A methionine sits among the nonpolar side chains of a largely helical patch on segregation and condensation protein B from Eubacteriales. That protein is the target here, and the design is a 63-residue minibinder. All structures and binding outcomes described below come from computation, not measurement.

Target sequence: MEIKKLQGAIEAILFSSGDAVPLERIAEALELDRATAVRLMKSVMDSFNQSAKGIRIIQLENQYQMCSADEYGETVRRTLDLRRNAPLSQAAMEVLAVIAYQQPVTKAFVEQVRGVDSSGVISNLCEKGLVEERGRLDLPGRPLLYGTTPNFLRCMNLSSLNDLPPLPQSSPEDSEEEEDETAEKTL

Starting binder: MLSREERKKIYEKELKKKYKKVKKIVKEKGSDSKEALKARYSFYSLLLEYMYLFGNDGRFYFF

Predicted complex (target, then binder):
């Protein structure tokens, strides 16, 4: 199949989906092995994103999504009467942080870290599409596991969970940082 | 009223404060302590909030 036909098929798939599409489904539909599909998607993204003014193809782990360019987000929101990301509660941000950095995790683990009941907050994050169930542990009770979604990556403007900032740790250079008062005043 | 850019800078200042607090607690109590765990997730909670609110500005990392 010619490269232009493959590119057109991918664009049609992503446009029609409206959501993130797994690489595996694209590869299956186009009868390609995984390595070939990865290379094809990189080429298609590079070509499409270079020539597209208001639309982009983004990668979210092993999934791909067509979306409006970030620079036009305000215009799009105003025209469609959409809002910026709705505020999440402090509790929701705390739960989301535990899940994002420790996934896959159980509700019990989240509650252990936070010291408070978190079931309602987890349910709310699932409803908002930021967290999803990731199966169950093979332990008595078969507790649910939770992880983040492709929508979480999109909301955080990340392509991969590997792009999450690493845990802070002490280093010898810590004593050489600028004074806090100066940084606080300028910010 | 504070502008979006002014609010963003306030978050960045608070993030620097929390980052330094995490480093101090890890140094004093060890990275595996309950105090270090709580400090880390206080920092990550604010960091994710910052990314959630301002990620579309094309700036993720400031430290």
């Amino acid at each position: 199949m010619e490269i232009k036909k493959l590119q057109g098929a991918i664009e049609a798939i992503l446009f029609s989906s409206g959501d993130a599409v797994p690489l595996e489904r694209i590869a299956e539909a186009l009868e390609l092995d995984r390595a070939t599909a990865v290379r094809l998607m990189k080429s298609v993204m590079d070509s499409f994103n270079q020539s597209a003014k208001g639309i982009r193809i983004i990668q979210l782990e092993n999934q791909y999504q067509m979306c409006s360019a970030d620079e036009y987000g305000e215009t799009v929101r105003r025209t469609l009467d959409l809002r910026r990301n709705a505020p999440l509660s402090q509790a929701a941000m705390e739960v989301l942080a535990v899940i994002a950095y420790q996934q896959p995790v159980t509700k019990a683990f989240v509650e252990q870290v936070r010291g408070v009941d978190s079931s309602g907050v987890i349910s709310n994050l699932c409803e908002k599409g930021l967290v999803e169930e990731r199966g169950r542990l093979d332990l008595p009770g078969r507790p649910l596991l939770y992880g983040t979604t492709p929508n979480f990556l999109r909301c955080m403007n990340l392509s991969s969970l590997n792009d999450l900032p690493p845990l802070p740790q002490s280093s010898p250079e810590d004593s050489e940082e600028e004074e806090d008062e100066t940084a606080e005043k300028t910010l | 009223m504070l502008s979006r850019e002014e609010r963003k800078k306030i978050y960045e200042k608070e993030l620097k404060k929390k980052y330094k607090k995490v480093k101090k607690i890890v140094k004093e109590k060890g990275s595996d302590s309950k105090e270090a765990l709580k400090a880390r997730y206080s920092f990550y909670s604010l960091l994710l909030e910052y990314m959630y609110l301002f990620g579309n500005d094309g700036r993720f990392y400031f430290f």

## Round 1: position 51

What happens to binding when the binder carries the edit methionine 51 to asparagine?

Predicted binding deteriorates sharply, so the starting binder remains the working design. Met51, on the binder's second helix, rests against the target's Met156, Leu158 and Pro165. With asparagine, the binder cannot be placed reliably. A short, polar amide is probably a poor match for these greasy neighbours.

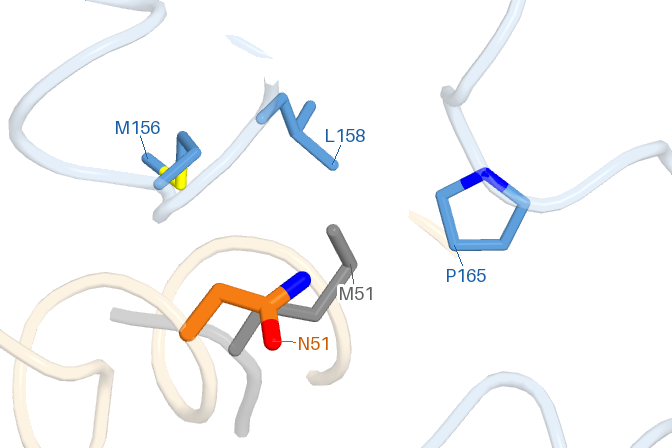
Methionine 51 to asparagine, with the old side chain gray, the new one orange and the target's Met156, Leu158 and Pro165 blue. The close-ups each come from a single predicted structure, whose polar contacts are dashed; the text follows the consensus of the predictions, so the two can differ.

## Round 2: positions 38 and 61

Is the binder worse than the working design after lysine 38 to aspartate and tyrosine 61 to arginine?

No, it is predicted to bind about the same, and neither edit is kept. On the second helix, position 38 gives up a faint contact with the target's Val113 and Arg114. In the binder's tail, Arg61 forms a salt bridge to target Asp19 where tyrosine had no steady partner, and nearby residues reach target Cys67, Ser68 and Arg154. These additions bring no evident net benefit.

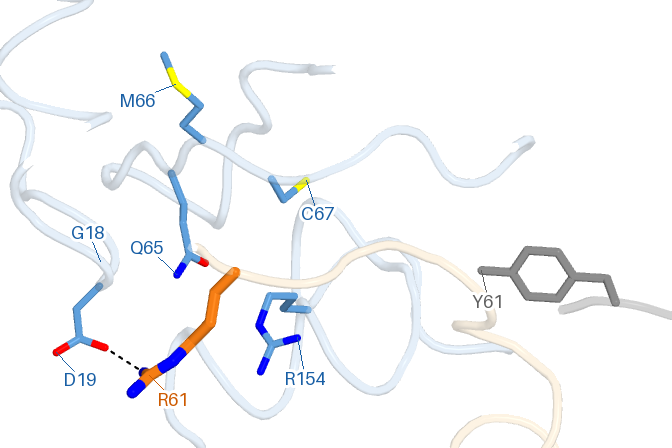
Tyrosine 61 to arginine near target Asp19, Cys67 and Arg154, with the old binder laid onto the new pose.

## Round 3: positions 20 and 43

Would dropping lysine 20 to glutamate and phenylalanine 43 to isoleucine mean missing a better binder?

No, modelled binding declines, and both are dropped. In the working design, Lys20 on the first helix pairs with target Asp180, and Phe43 on the second lies against target Pro168. The variant has no dependable pose. Charge repulsion or loss of the ring could be responsible, but the two are not separated.

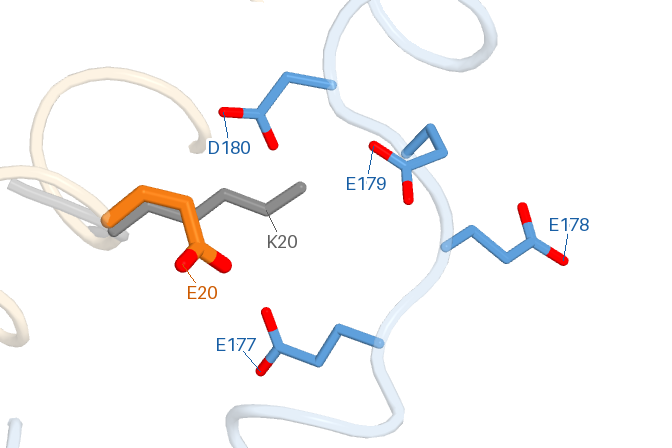
Lysine 20 to glutamate near target Glu177 and Asp180, with the variant laid onto the earlier pose.

## Round 4: positions 44 and 52

How does binding respond to tyrosine 44 to leucine together with tyrosine 52 to methionine?

It is predicted to improve, and both second-helix edits enter the working design. Leu44 loses tyrosine's hydrogen bond to the backbone of target Leu167, but still touches that residue and Tyr101, and adds Pro168. Met52 gives up the target's Asn85, Ala86 and Cys155, hydrogen bonds included, while keeping Leu88 and Met156 and gaining Met93. The pose shifts, so slimmer nonpolar side chains may let the helix settle better, though neither edit can be credited alone.

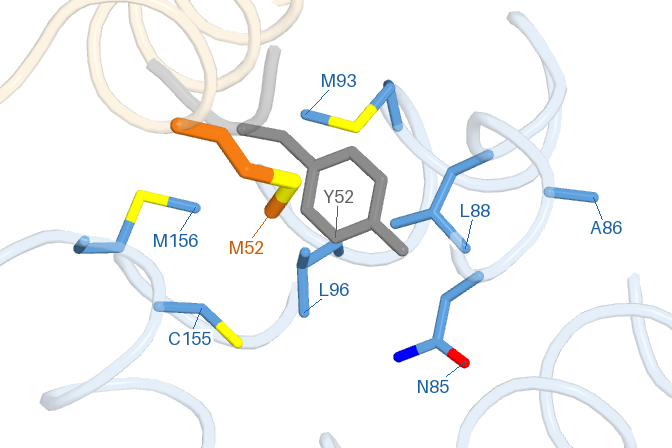
Tyrosine 52 to methionine among target Asn85, Ala86, Leu88, Met93 and Met156.

## Round 5: positions 17 and 48

Do lysine 17 to serine and leucine 48 to lysine leave the binder worse off?

Yes, computed binding is far worse, and the pair is discarded. Lys17 on the first helix has no lasting target contact, whereas Leu48 on the second nestles among the target's Leu96, Ala97 and Met156. No trustworthy pose emerges for the variant. The likelier cause is the cost of burying a charge in that nonpolar pocket.

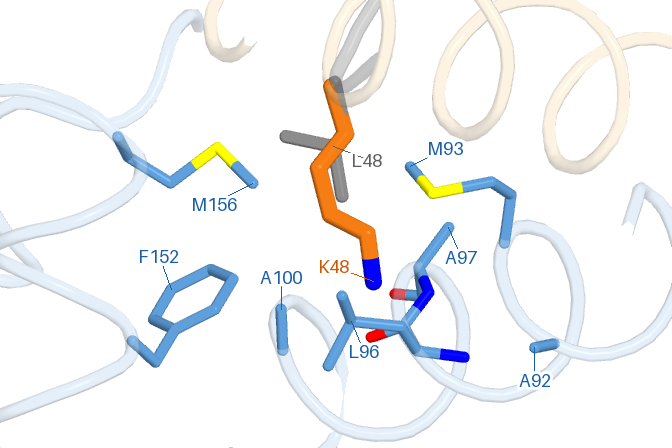
Leucine 48 to lysine near target Leu96, Ala97 and Met156, with the variant laid onto the earlier pose.

## Round 6: position 44

Would passing over leucine 44 to phenylalanine mean losing a better binder?

No, binding is expected to weaken, so Leu44 stays. Both side chains meet the target's Tyr101, Leu167 and Pro168, but the variant loses a backbone hydrogen bond from binder Gly55 to target Asn157. The bulkier ring may nudge the helix out of place.

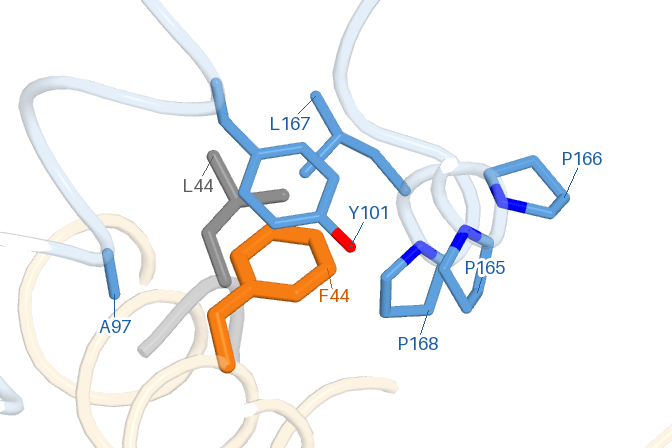
Leucine 44 to phenylalanine beside target Tyr101, Leu167 and Pro168.

## Round 7: position 26

What does valine 26 to methionine do to binding?

Predicted binding improves, and Met26 is carried forward. Valine at this first-helix position makes no steady contact, while the longer methionine reaches the target's Pro168 and Ser170. The pose shifts, parting binder Leu44 from target Pro168 and breaking the hydrogen bond from binder Gly55 to target Asn157. The added reach seems to outweigh those losses.

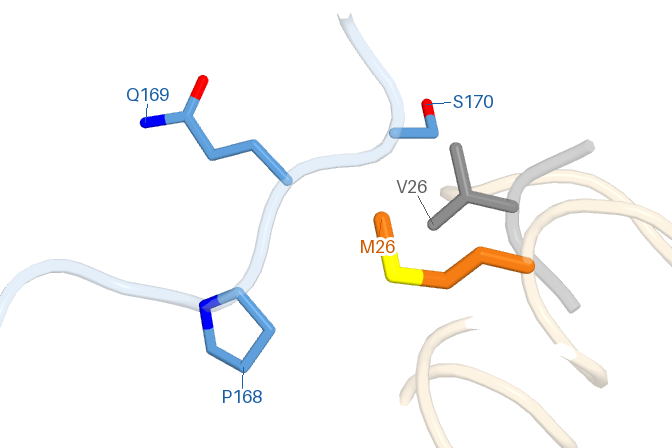
Valine 26 to methionine beside target Pro168, Gln169 and Ser170.

## Round 8: positions 24 and 45

Is the binder any worse after lysine 24 to arginine and serine 45 to glycine?

No, it is modelled to bind better, and both edits join the working design. Position 24, on the first helix, has no steady partner either way. Ser45 on the second presses against the target's Met93 and Glu94, whereas glycine only grazes them and Ala97. Contacts with target Leu88, Val113 and Leu167 are also lost elsewhere. Removing a side chain might ease crowding, but the contacts do not explain the gain or assign it to one edit.

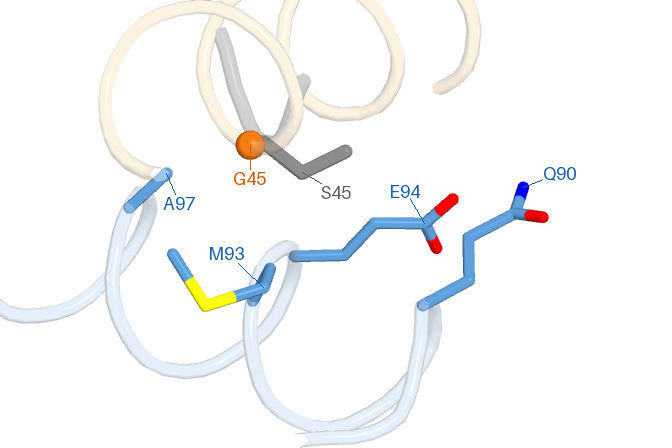
Serine 45 to glycine opposite target Met93, Glu94 and Ala97.

## Round 9: positions 9 and 28

Is a better binder missed if lysine 9 to glutamate and glutamate 28 to lysine are left out?

No, predicted binding is about level, and they are set aside. Neither first-helix position engages the target before or after its charge is reversed. A hydrogen bond from binder Ser31 to target Ser170 disappears at no apparent cost.

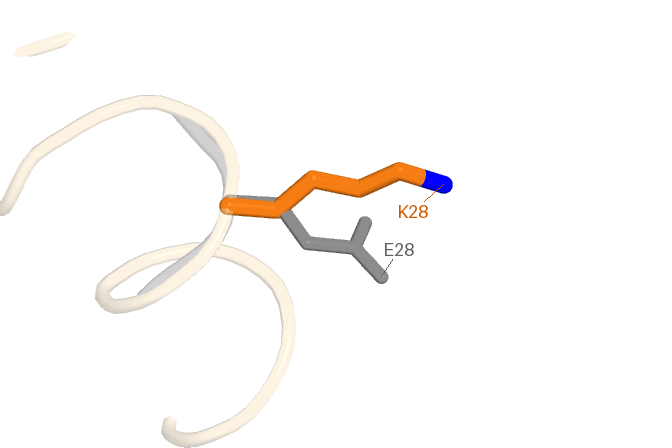
Glutamate 28 to lysine, with no target residue close enough to draw.

## Round 10: positions 16 and 41

What becomes of binding with lysine 16 to tyrosine and tyrosine 41 to histidine?

It is predicted to deteriorate, so the working design stands. Tyr41 on the second helix covers the target's Ala97, Val98 and Val113 and hydrogen-bonds to Gln102. The smaller, more polar histidine retains only the valines. That loss plausibly outweighs contacts regained elsewhere with target Val113 and Leu167. Still, first-helix Tyr16 newly brushes target Glu179 and may play a part.

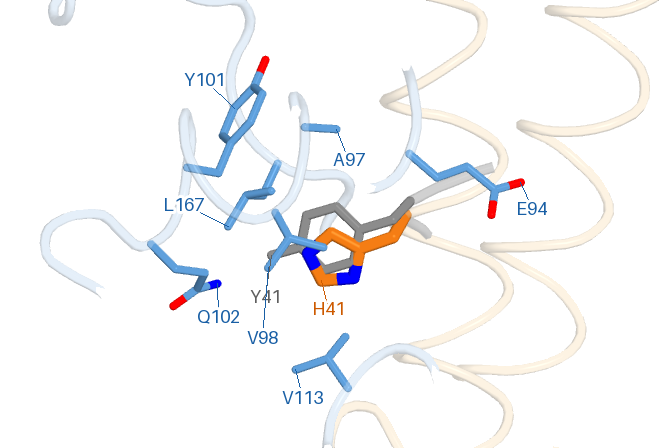
Tyrosine 41 to histidine among target Ala97, Val98, Gln102 and Val113.

## Round 11: positions 4 and 31

Does the binder fall behind the working design after arginine 4 to tyrosine and serine 31 to lysine?

No, computed binding is much the same, and neither edit is adopted. On the first helix, Tyr4 skims target Arg77, whereas Arg4 has no steady partner in the working design. In the loop between the helices, Lys31 replaces serine's hydrogen bond to target Ser170 with a glancing touch.

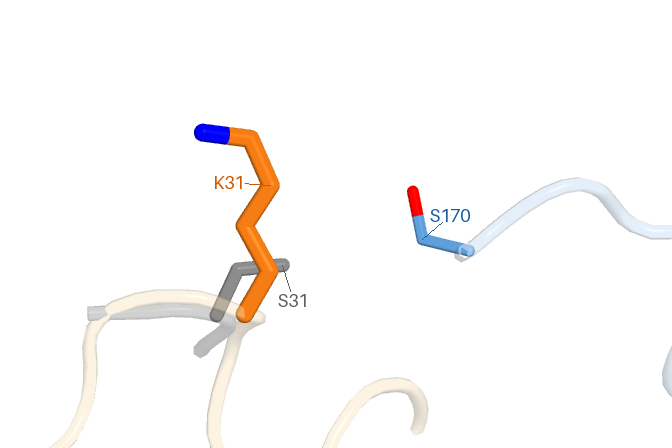
Serine 31 to lysine beside target Ser170.

## Round 12: positions 41 and 61

Would skipping tyrosine 41 to tryptophan and tyrosine 61 to isoleucine forfeit a better binder?

No, expected binding hardly moves, and both tyrosines stay. Trp41 keeps the target's Ala97, Val98 and Val113, and exchanges the hydrogen bond to Gln102 for packing against it and Tyr101. The broader ring may make up for the missing bond. Position 61 in the tail stays unengaged.

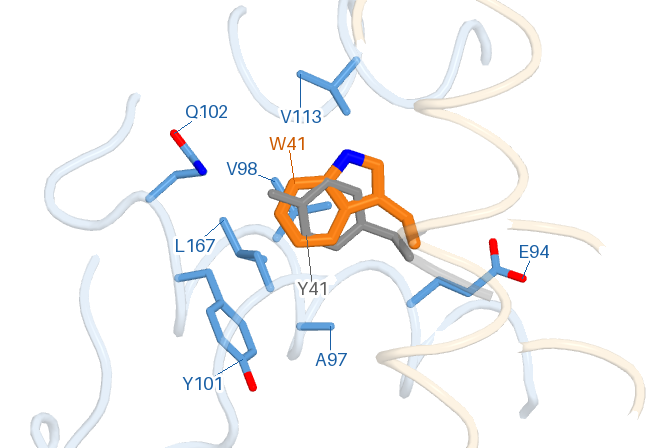
Tyrosine 41 to tryptophan among target Ala97, Val98, Tyr101, Gln102 and Val113.

## Round 13: position 51

How does binding fare with methionine 51 to tryptophan?

Modelled binding worsens, and Met51 remains. Both side chains lie against the target's Leu158 and Pro165, so the contacts offer no explanation. Taken with the asparagine result, this suggests that the site prefers a flexible, nonpolar side chain of moderate size.

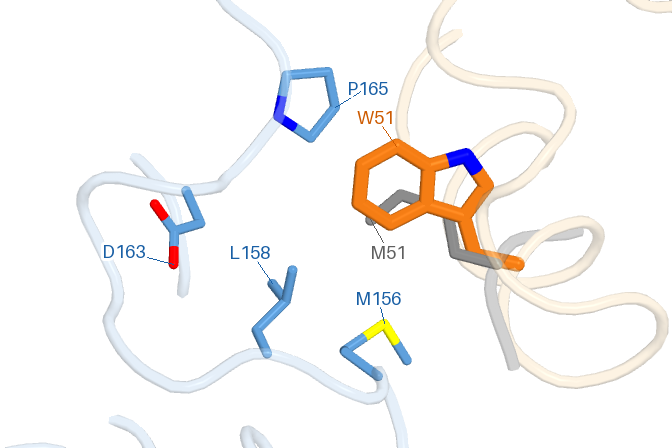
Methionine 51 to tryptophan near target Met156, Leu158 and Pro165.

## Round 14: position 31

Is the binder worse with serine 31 to lysine on its own?

No, it is predicted to bind about equally, and Ser31 is retained. Lysine loses the hydrogen bond to target Ser170 and finds no stable replacement. That bond appears to be worth little, perhaps because water can satisfy the same groups.

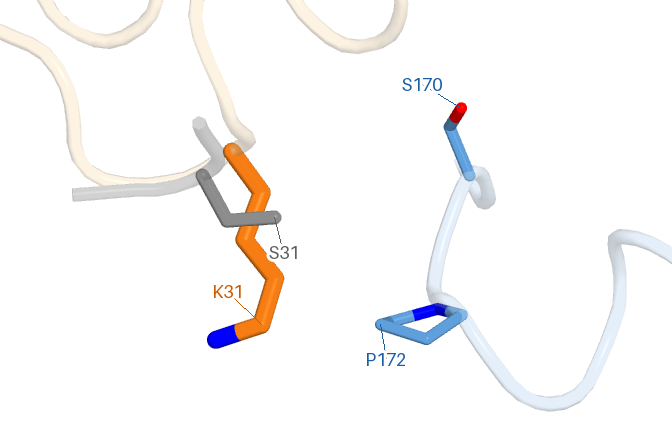
Serine 31 to lysine near target Ser170 and Pro172.

## Round 15: positions 60 and 63

Does leaving out phenylalanine 60 to isoleucine and phenylalanine 63 to serine mean missing a better binder?

No, computed binding stays level, and the working design is unchanged. Position 60 loses a light touch on target Pro165, position 63 has no steady contact either way, and binder Ser31 again lets go of target Ser170. These tail rings seem to contribute little.

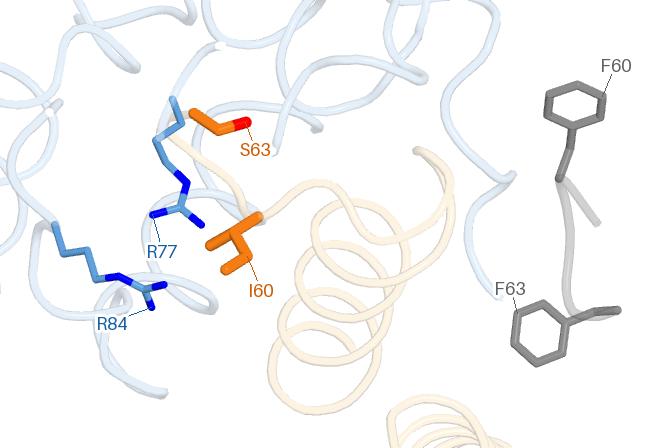
Phenylalanine 60 to isoleucine and phenylalanine 63 to serine, with target Arg77 and Arg84 and the old binder laid onto the new pose.

## Round 16: positions 43 and 63

What happens to binding with phenylalanine 43 to leucine and phenylalanine 63 to tryptophan?

It is predicted to stay about level, and neither edit is kept. Leu43 meets target Pro168 as phenylalanine does, so a ring may not be essential there. Trp63 newly lies against target Pro166 and Pro168 and hydrogen-bonds to the Pro166 backbone, but binder Met26 loses its hold on Pro168. The gain and loss may cancel.

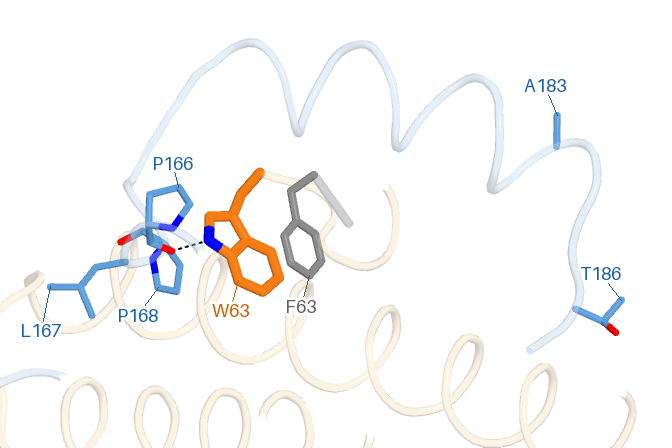
Phenylalanine 63 to tryptophan near target Pro166, Leu167 and Pro168.

## What does this target want from a binder?

The best design is the one from round 8, predicted to bind far better than the start and modelled with a confident interface. It carries lysine 24 to arginine, valine 26 to methionine, tyrosine 44 to leucine, serine 45 to glycine and tyrosine 52 to methionine.

Final binder: MLSREERKKIYEKELKKKYKKVKRIMKEKGSDSKEALKARYSFLGLLLEYMMLFGNDGRFYFF

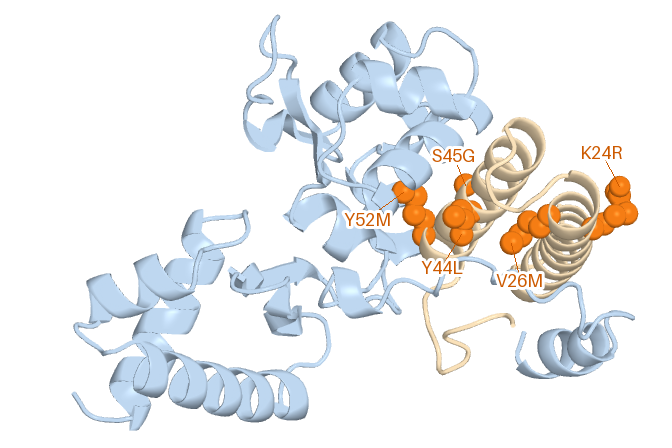
The final complex, with the target pale blue, the binder pale orange and side chains that differ from the start as orange spheres.

The predictions favor a mostly nonpolar face on the binder's second helix. Leu48 sits among target Leu96, Ala97, Phe152 and Met156, and Met51 lies against target Leu158 and Pro165. Position 41 suits a large aromatic, tyrosine or tryptophan, over target Ala97, Val98 and Val113. Leu44 and Met52 are favored as a pair, as is Gly45 with Arg24. On the first helix, a long, flexible Met26 extends the interface to the target's loop around Pro168.

The predictions argue against asparagine or tryptophan at binder position 51 and phenylalanine at 44. Paired edits also cast doubt on lysine at 48, histidine at 41, and glutamate at 20 with isoleucine at 43. Extra tail contacts and the hydrogen bond from Ser31 make little computed difference, so well-fitted nonpolar side chains on the helices appear to matter most.